The target is a YfbM family protein, with the sequence: MSLYFHLRAVPPPALRNSATWFQRLFEDDWDTVRRRLDRHLDEMLDQRYADQHALYAGQAQDGPQADVVLGGRPVTHPVPEHPPFLILTAAQVTRVADYLGSTGFETLWRALPATAPPEPEVHSILAAAHRDLTAFYTRTAKYGDAVVKCLLR

The starting design is a 70-residue minibinder: PLRAVVKVLEPGEAKPYPDFDPEEEEDYPYVLIILEEGSDDPEKGWPFFFATKEELLAFAERYGLEIIWA

Predicted complex (target, then binder):
Amino acid sequence: MSLYFHLRAVPPPALRNSATWFQRLFEDDWDTVRRRLDRHLDEMLDQRYADQHALYAGQAQDGPQADVVLGGRPVTHPVPEHPPFLILTAAQVTRVADYLGSTGFETLWRALPATAPPEPEVHSILAAAHRDLTAFYTRTAKYGDAVVKCLLR
Amino acid sequence: PLRAVVKVLEPGEAKPYPDFDPEEEEDYPYVLIILEEGSDDPEKGWPFFFATKEELLAFAERYGLEIIWA
Repeated sequence: MSLYFHLRAVPPPALRNSATWFQRLFEDDWDTVRRRLDRHLDEMLDQRYADQHALYAGQAQDGPQADVVLGGRPVTHPVPEHPPFLILTAAQVTRVADYLGSTGFETLWRALPATAPPEPEVHSILAAAHRDLTAFYTRTAKYGDAVVKCLLR
Repeated sequence: PLRAVVKVLEPGEAKPYPDFDPEEEEDYPYVLIILEEGSDDPEKGWPFFFATKEELLAFAERYGLEIIWA
């Protein structure tokens, strides 16, 4: 069973909607409306999303470094055993975009503890995800949008 | 262009989503529901809530929505 971590840009008023609205955002067969809003920006991280989070956050529990992947305000999922949705306001998205834009992947990679064995495919995977996250957050911030995150199976 | 139905909720009026916070609903009585293409059914649409008419109209203009007043 594969876990994927999804991030979707939403207009800021969407953050006023219920958890059911957020569930619908990720599960809906009406994806056409979201595409027509010209804000159908999304990003998906594979099962290495925790490694990607550690790359940015290190020990930080808040701030833009933590917000890139696993940070955000939790919203209880309508299904009791599901992880919560995580939301970032448009202001938080802007700070994440600024952080990612000012930070090179090789600098992050070199800062990892020397005890972590660097495998070539891990470097490649994290580098690609860094590029994709940077593009996602930069474009999302340009539109003045917020972000909703969900861990999906 | 996408079409949107606009409605002003009155206090105690039925809510589109049952787990919506009643206190927040009173704060955001201006509802804009973006309709699915090919459907006039607001229950299949996507609601957004606004505190003022001005905020709703700015949203509709930003996304090029055709407003239908209910």

All structures here are modelled, and every effect on binding is a prediction drawn from them, not a measurement.

## Step 1: G45E

The binder is altered by G45E, at a loop glycine whose backbone hydrogen-bonds to target R24. Its predicted grip is thereby loosened, and the starting design remains the template for further mutations. E45 keeps the bond, while a neighbouring backbone bond to R24 shifts from binder K44 to E43. The loop may need glycine's flexibility to sit comfortably.

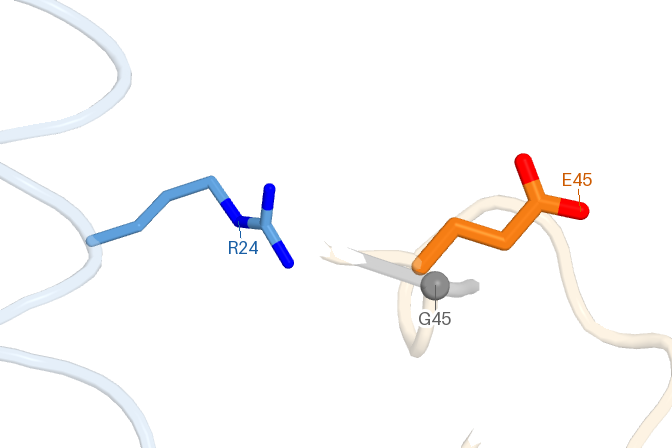
G45E beside target R24, with the old residue in gray, the new in orange and the target in blue. These views use one predicted model apiece and draw its polar contacts as dashes; the text follows the consensus of the predictions, so the two can differ.

## Step 2: F48K

F48, in the binder's third strand, nestles among target P11, P13, A14 and W21. The F48K variant is predicted to be a far weaker binder than the template. It has no reliably modelled position on the target, so its contacts are unknown. Burying a charge in this nonpolar patch is probably too costly.

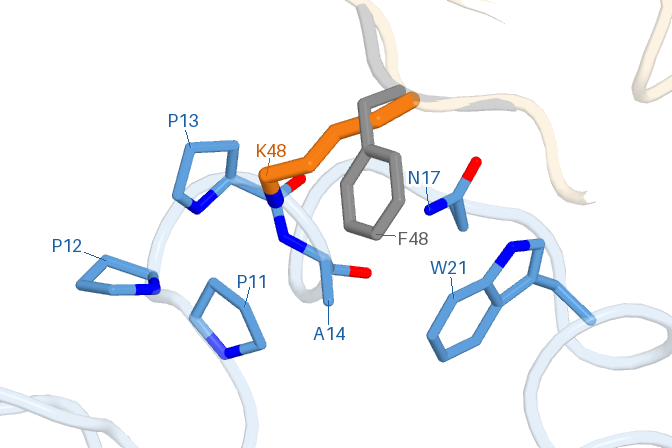
F48K laid onto the template's pose, with target P11, P12, P13, A14, N17 and W21.

## Step 3: E24R, E37R and F59A

Binder loop residues E24 and E37 respectively graze target R16 and form a salt bridge with target R36; F59, in the first helix, covers target P11 and P13. The predicted consequence of E24R, E37R and F59A is greatly weakened binding.

Of the new residues, only R37 reaches the target, brushing its T32. Binder L2 also leaves target L37, and binder E55 loses its salt bridge to target R16. Uncovering the prolines is a plausible cause, though the charge reversals may contribute.

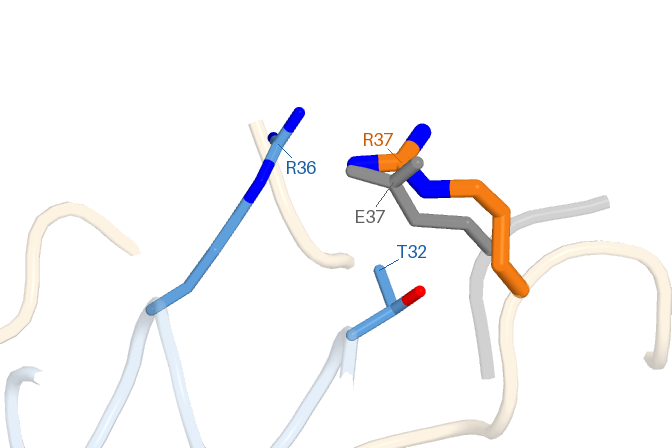
E37R with target T32 and R36.

## Step 4: L2F, F20Y and E55L

In the binder's loops, L2 rests against target R36 and L37, and F20 skims target S18; helical E55 pairs with target R16. The mutant carrying L2F, F20Y and E55L is classed by prediction as affinity-reducing.

F2 now meets target T32, V33 and R36, and Y20 reaches target L15 and I87. L55 makes no lasting contact, and binder F49 parts from target N17. The new contacts may not repay the lost salt bridge, but no mutation is isolated.

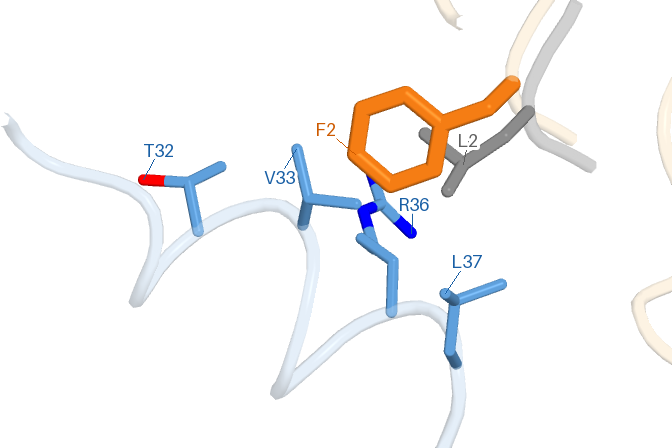
L2F with target T32, V33, R36 and L37.

## Step 5: I34L

I34L alters the binder's second strand where it touches target V33. The computed grip stays much as it was, and the template keeps isoleucine. Leucine also touches V33, suggesting that either branching pattern supplies the nonpolar surface needed.

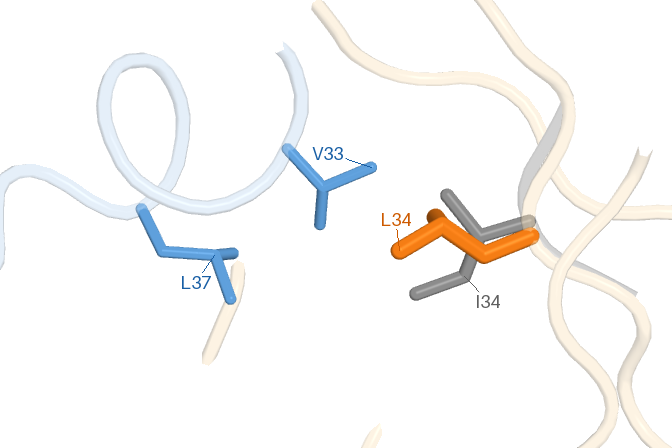
I34L with target V33 and L37.

## Step 6: E37D, G45W and E55H

Binder E37 and E55 form salt bridges with target R36 and R16 respectively, and the G45 backbone bonds to target R24. The variant with E37D, G45W and E55H is expected to bind far more weakly than the template. No dependable bound arrangement emerges. A bulky ring in place of the loop glycine and the loss of an acid facing R16 are both possible causes.

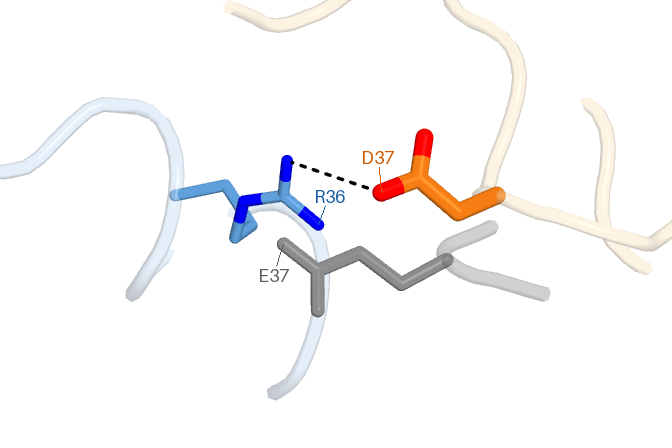
E37D with target R36.

## Step 7: D19E

Binder loop residue D19 lies against target T20. The modelled consequence of D19E is essentially preserved binding, and the template is unchanged.

E19 contacts target W21, forms a salt bridge with target R24 and pairs backbones with target S18, which also bonds to the backbone of binder P18. These additions bring no clear benefit, perhaps because rearranging the loop and stripping water from the charges offset them.

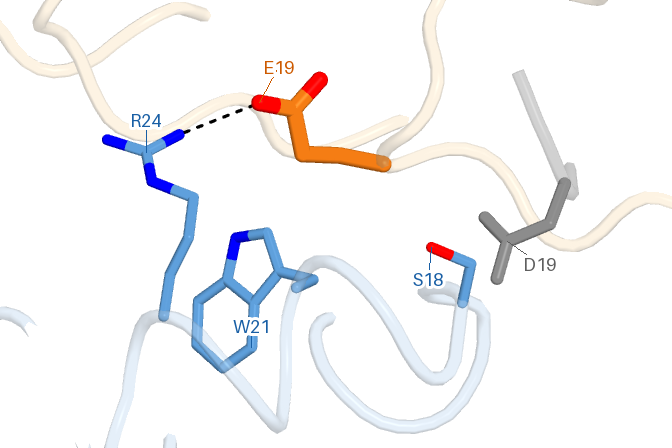
D19E with target S18, W21 and R24, the old binder laid onto the new pose.

## Step 8: G45E, P47F and F59H

P47, in the binder's third strand, leans on target W21 and makes backbone hydrogen bonds to it and target N17. Binder G45 bonds to target R24, and F59 covers target P11 and P13. With G45E, P47F and F59H, the mutant's predicted classification is strongly affinity-reducing.

E45 and F47 retain their backbone bonds, but F47 no longer leans on W21, and H59 reaches only P11. Target R36 trades binder E37 for E36, and binder K44 loses its bond to R24. G45E is already unfavorable alone, and thinner nonpolar contact probably adds to the cost.

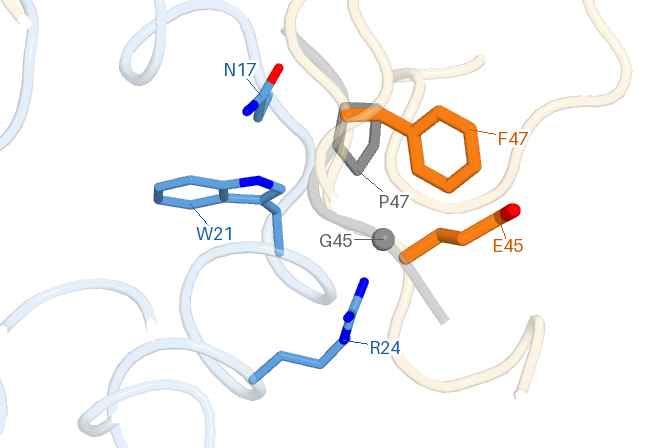
P47F and G45E with target N17, W21 and R24.

## Step 9: E24A, L56V and Y63F

The binder is altered by E24A, L56V and Y63F. Its E24 grazes target R16; in its first helix, L56 has no regular target partner and Y63 lies against target P11, L37 and R39. The predicted grip is tightened, and this variant becomes the template.

A24 and V56 make no lasting target contact. F63 keeps P11 and L37 but leaves R39, while binder R62 exchanges a hydrogen bond to the backbone of target Y143 for a salt bridge with target D145. Removing the hydroxyl may suit the nonpolar patch and let R62 reorient, although credit cannot be divided among the three mutations.

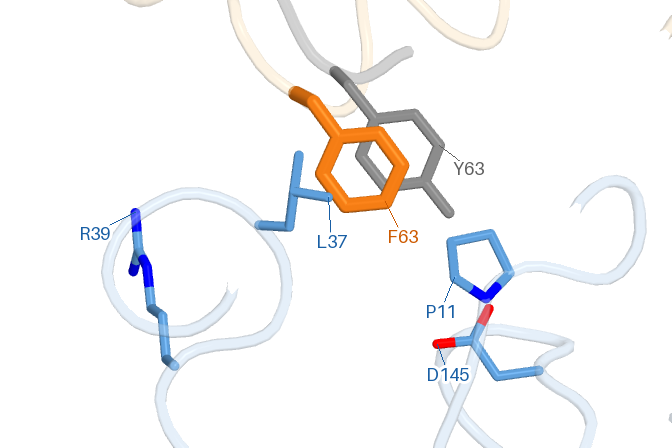
Y63F with target P11, L37, R39 and D145.

## Step 10: E37R, K44L and A51E

In the binder's loops, E37 pairs with target R36, the K44 backbone bonds to target R24, and A51 brushes target R16. The variant with E37R, K44L and A51E is little different from the template in predicted binding, and is set aside.

L44 keeps the backbone bond, E51 still only brushes R16, and R37 puts a positive charge near R36. The former salt bridge seems to be worth little, unless the other mutations compensate.

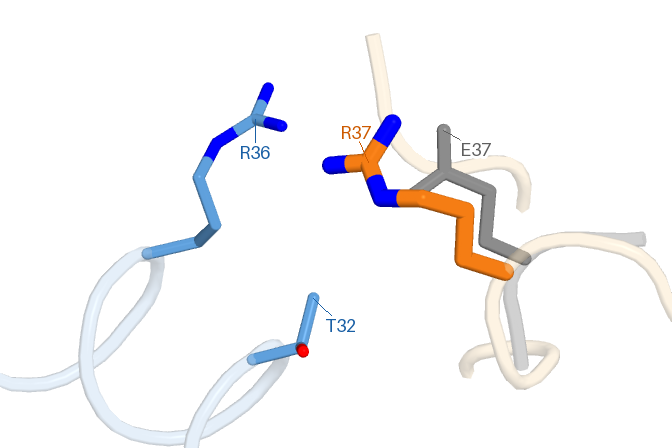
E37R beside target T32 and R36.

## Step 11: K53E

K53, in the binder's first helix, has no persistent contact with the target. The expected consequence of K53E is roughly unchanged binding, so lysine stays. Glutamate finds no partner either, which probably explains why the charge reversal is tolerated.

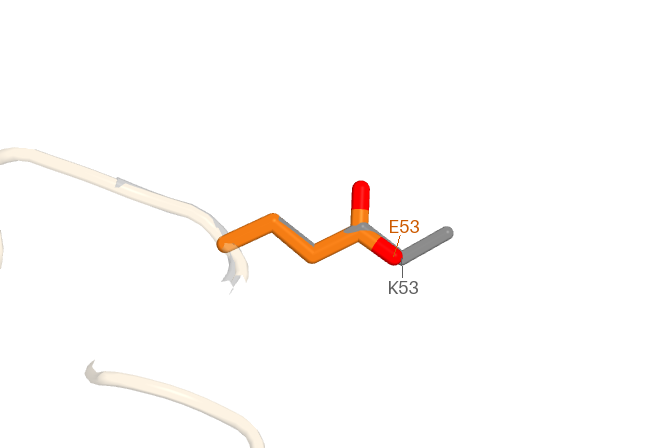
K53E, with no target residue near enough to draw.

## Step 12: E37D

E37D alone shortens the binder's acidic partner for target R36. This mutant is classed as affinity-neutral in the prediction and is not kept. Aspartate maintains the salt bridge, which suggests that the large loss in step 6 owes more to G45W, E55H or both.

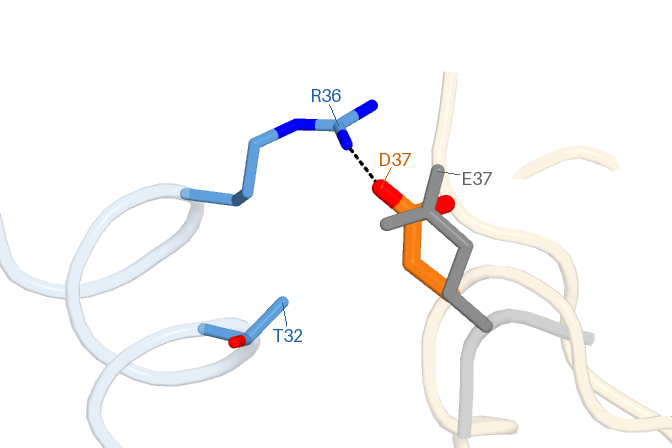
E37D with target T32 and R36.

## Step 13: D21W, Y28G and E36K

D21W, Y28G and E36K alter the binder's loops. D21 has no stable target contact, Y28 lies along target R16, and E36 skims target R24. The modelled grip is loosened, and the template stands.

W21 only grazes target S18, and G28 and K36 hold no target contact. Binder F20 gains a backbone pairing with S18 and touches target T20 and W21. Losing the tyrosine ring against R16 may outweigh these gains, though the other mutations could share the blame.

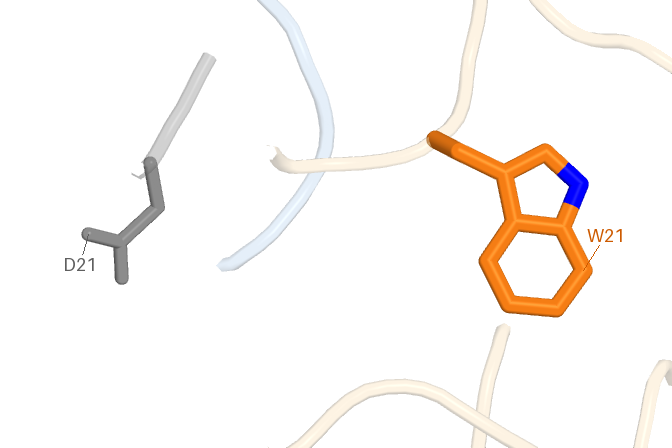
D21W, the old binder laid onto the new pose, with no target residue in drawing range.

## Step 14: K44N

Binder loop residue K44 hydrogen-bonds to target R24 through its backbone. The K44N variant is predicted to bind about as well as the template, which retains lysine. Asparagine keeps the bond, as leucine does in step 10, presumably because it asks little of the side chain.

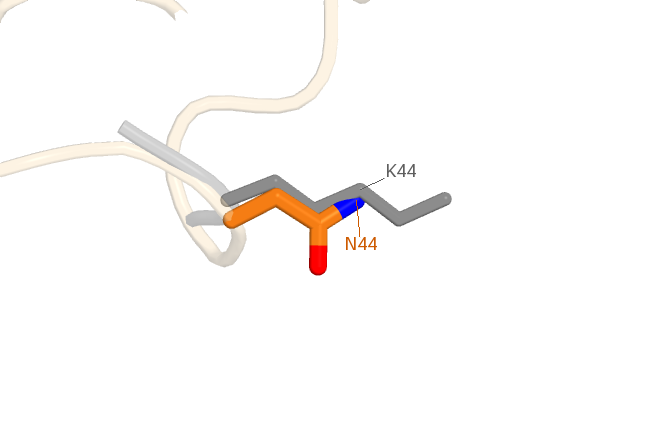
K44N, with no target residue close enough to show.

## Step 15: P47M

Binder P47 rests on target W21, and its backbone bonds to target N17 and W21. The computed consequence of P47M is largely preserved binding, and proline stays. Methionine loses the nonpolar contact but keeps both hydrogen bonds, so the backbone appears to matter most at this strand position.

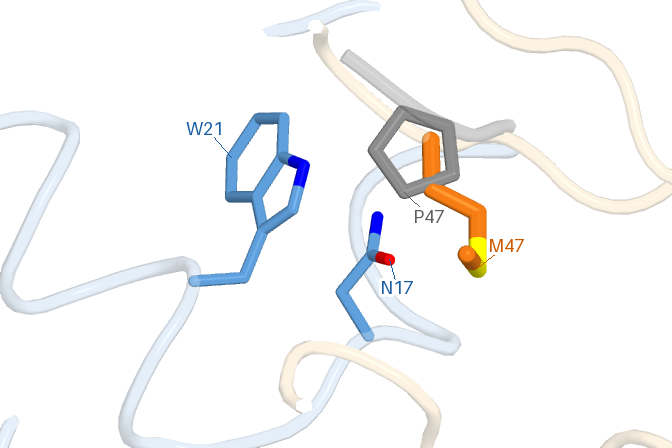
P47M with target N17 and W21.

## Step 16: P16S

P16 sits in a binder loop without lasting target contact. The P16S mutant is predicted to be strongly affinity-enhancing and becomes the template.

Serine does not engage the target either, but further along the loop, the backbone of binder D19 gains a hydrogen bond to target N17, and binder D21 pairs backbones with target R16. Proline restricts the chain's conformation, so its removal probably lets the loop settle against the target.

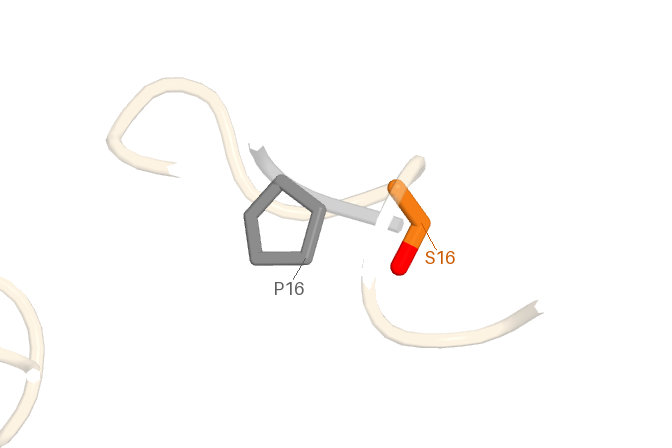
P16S, the old binder laid onto the new pose, with no target residue near enough to draw.

## What the predictions favor

The best design carries P16S, E24A, L56V and Y63F, and is predicted to bind far better than the start: PLRAVVKVLEPGEAKSYPDFDPEAEEDYPYVLIILEEGSDDPEKGWPFFFATKEEVLAFAERFGLEIIWA

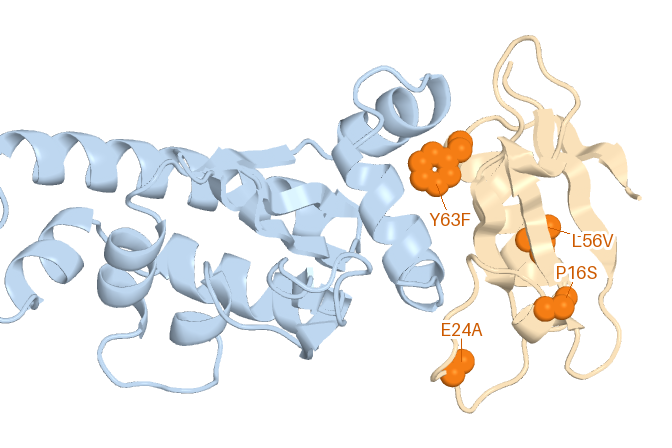
The final complex, with the target pale blue, the binder pale orange and the mutated side chains as orange spheres.

The predictions favor aromatic, nonpolar side chains at the centre of the interface. Binder F48 covers target P11, P13, A14, W21 and L37, while binder F59 and F63 meet target P11. Binder W46 and F50 extend this surface, though neither is tested by mutation.

Around this centre, they favor backbone hydrogen bonds to target R16, N17, S18, W21 and R24, apparently helped by glycine at binder position 45 and serine in place of proline at 16. Target R16 seems best served by the acid of binder E55 and the ring of binder Y28, although that evidence comes from combined mutations.

Binder positions 19, 34, 37, 44, 47 and 53 tolerate some substitution. The changes to avoid are a charge at 48, a side chain at 45 and, less certainly, a smaller or more polar residue at 59 or the loss of either side chain flanking target R16.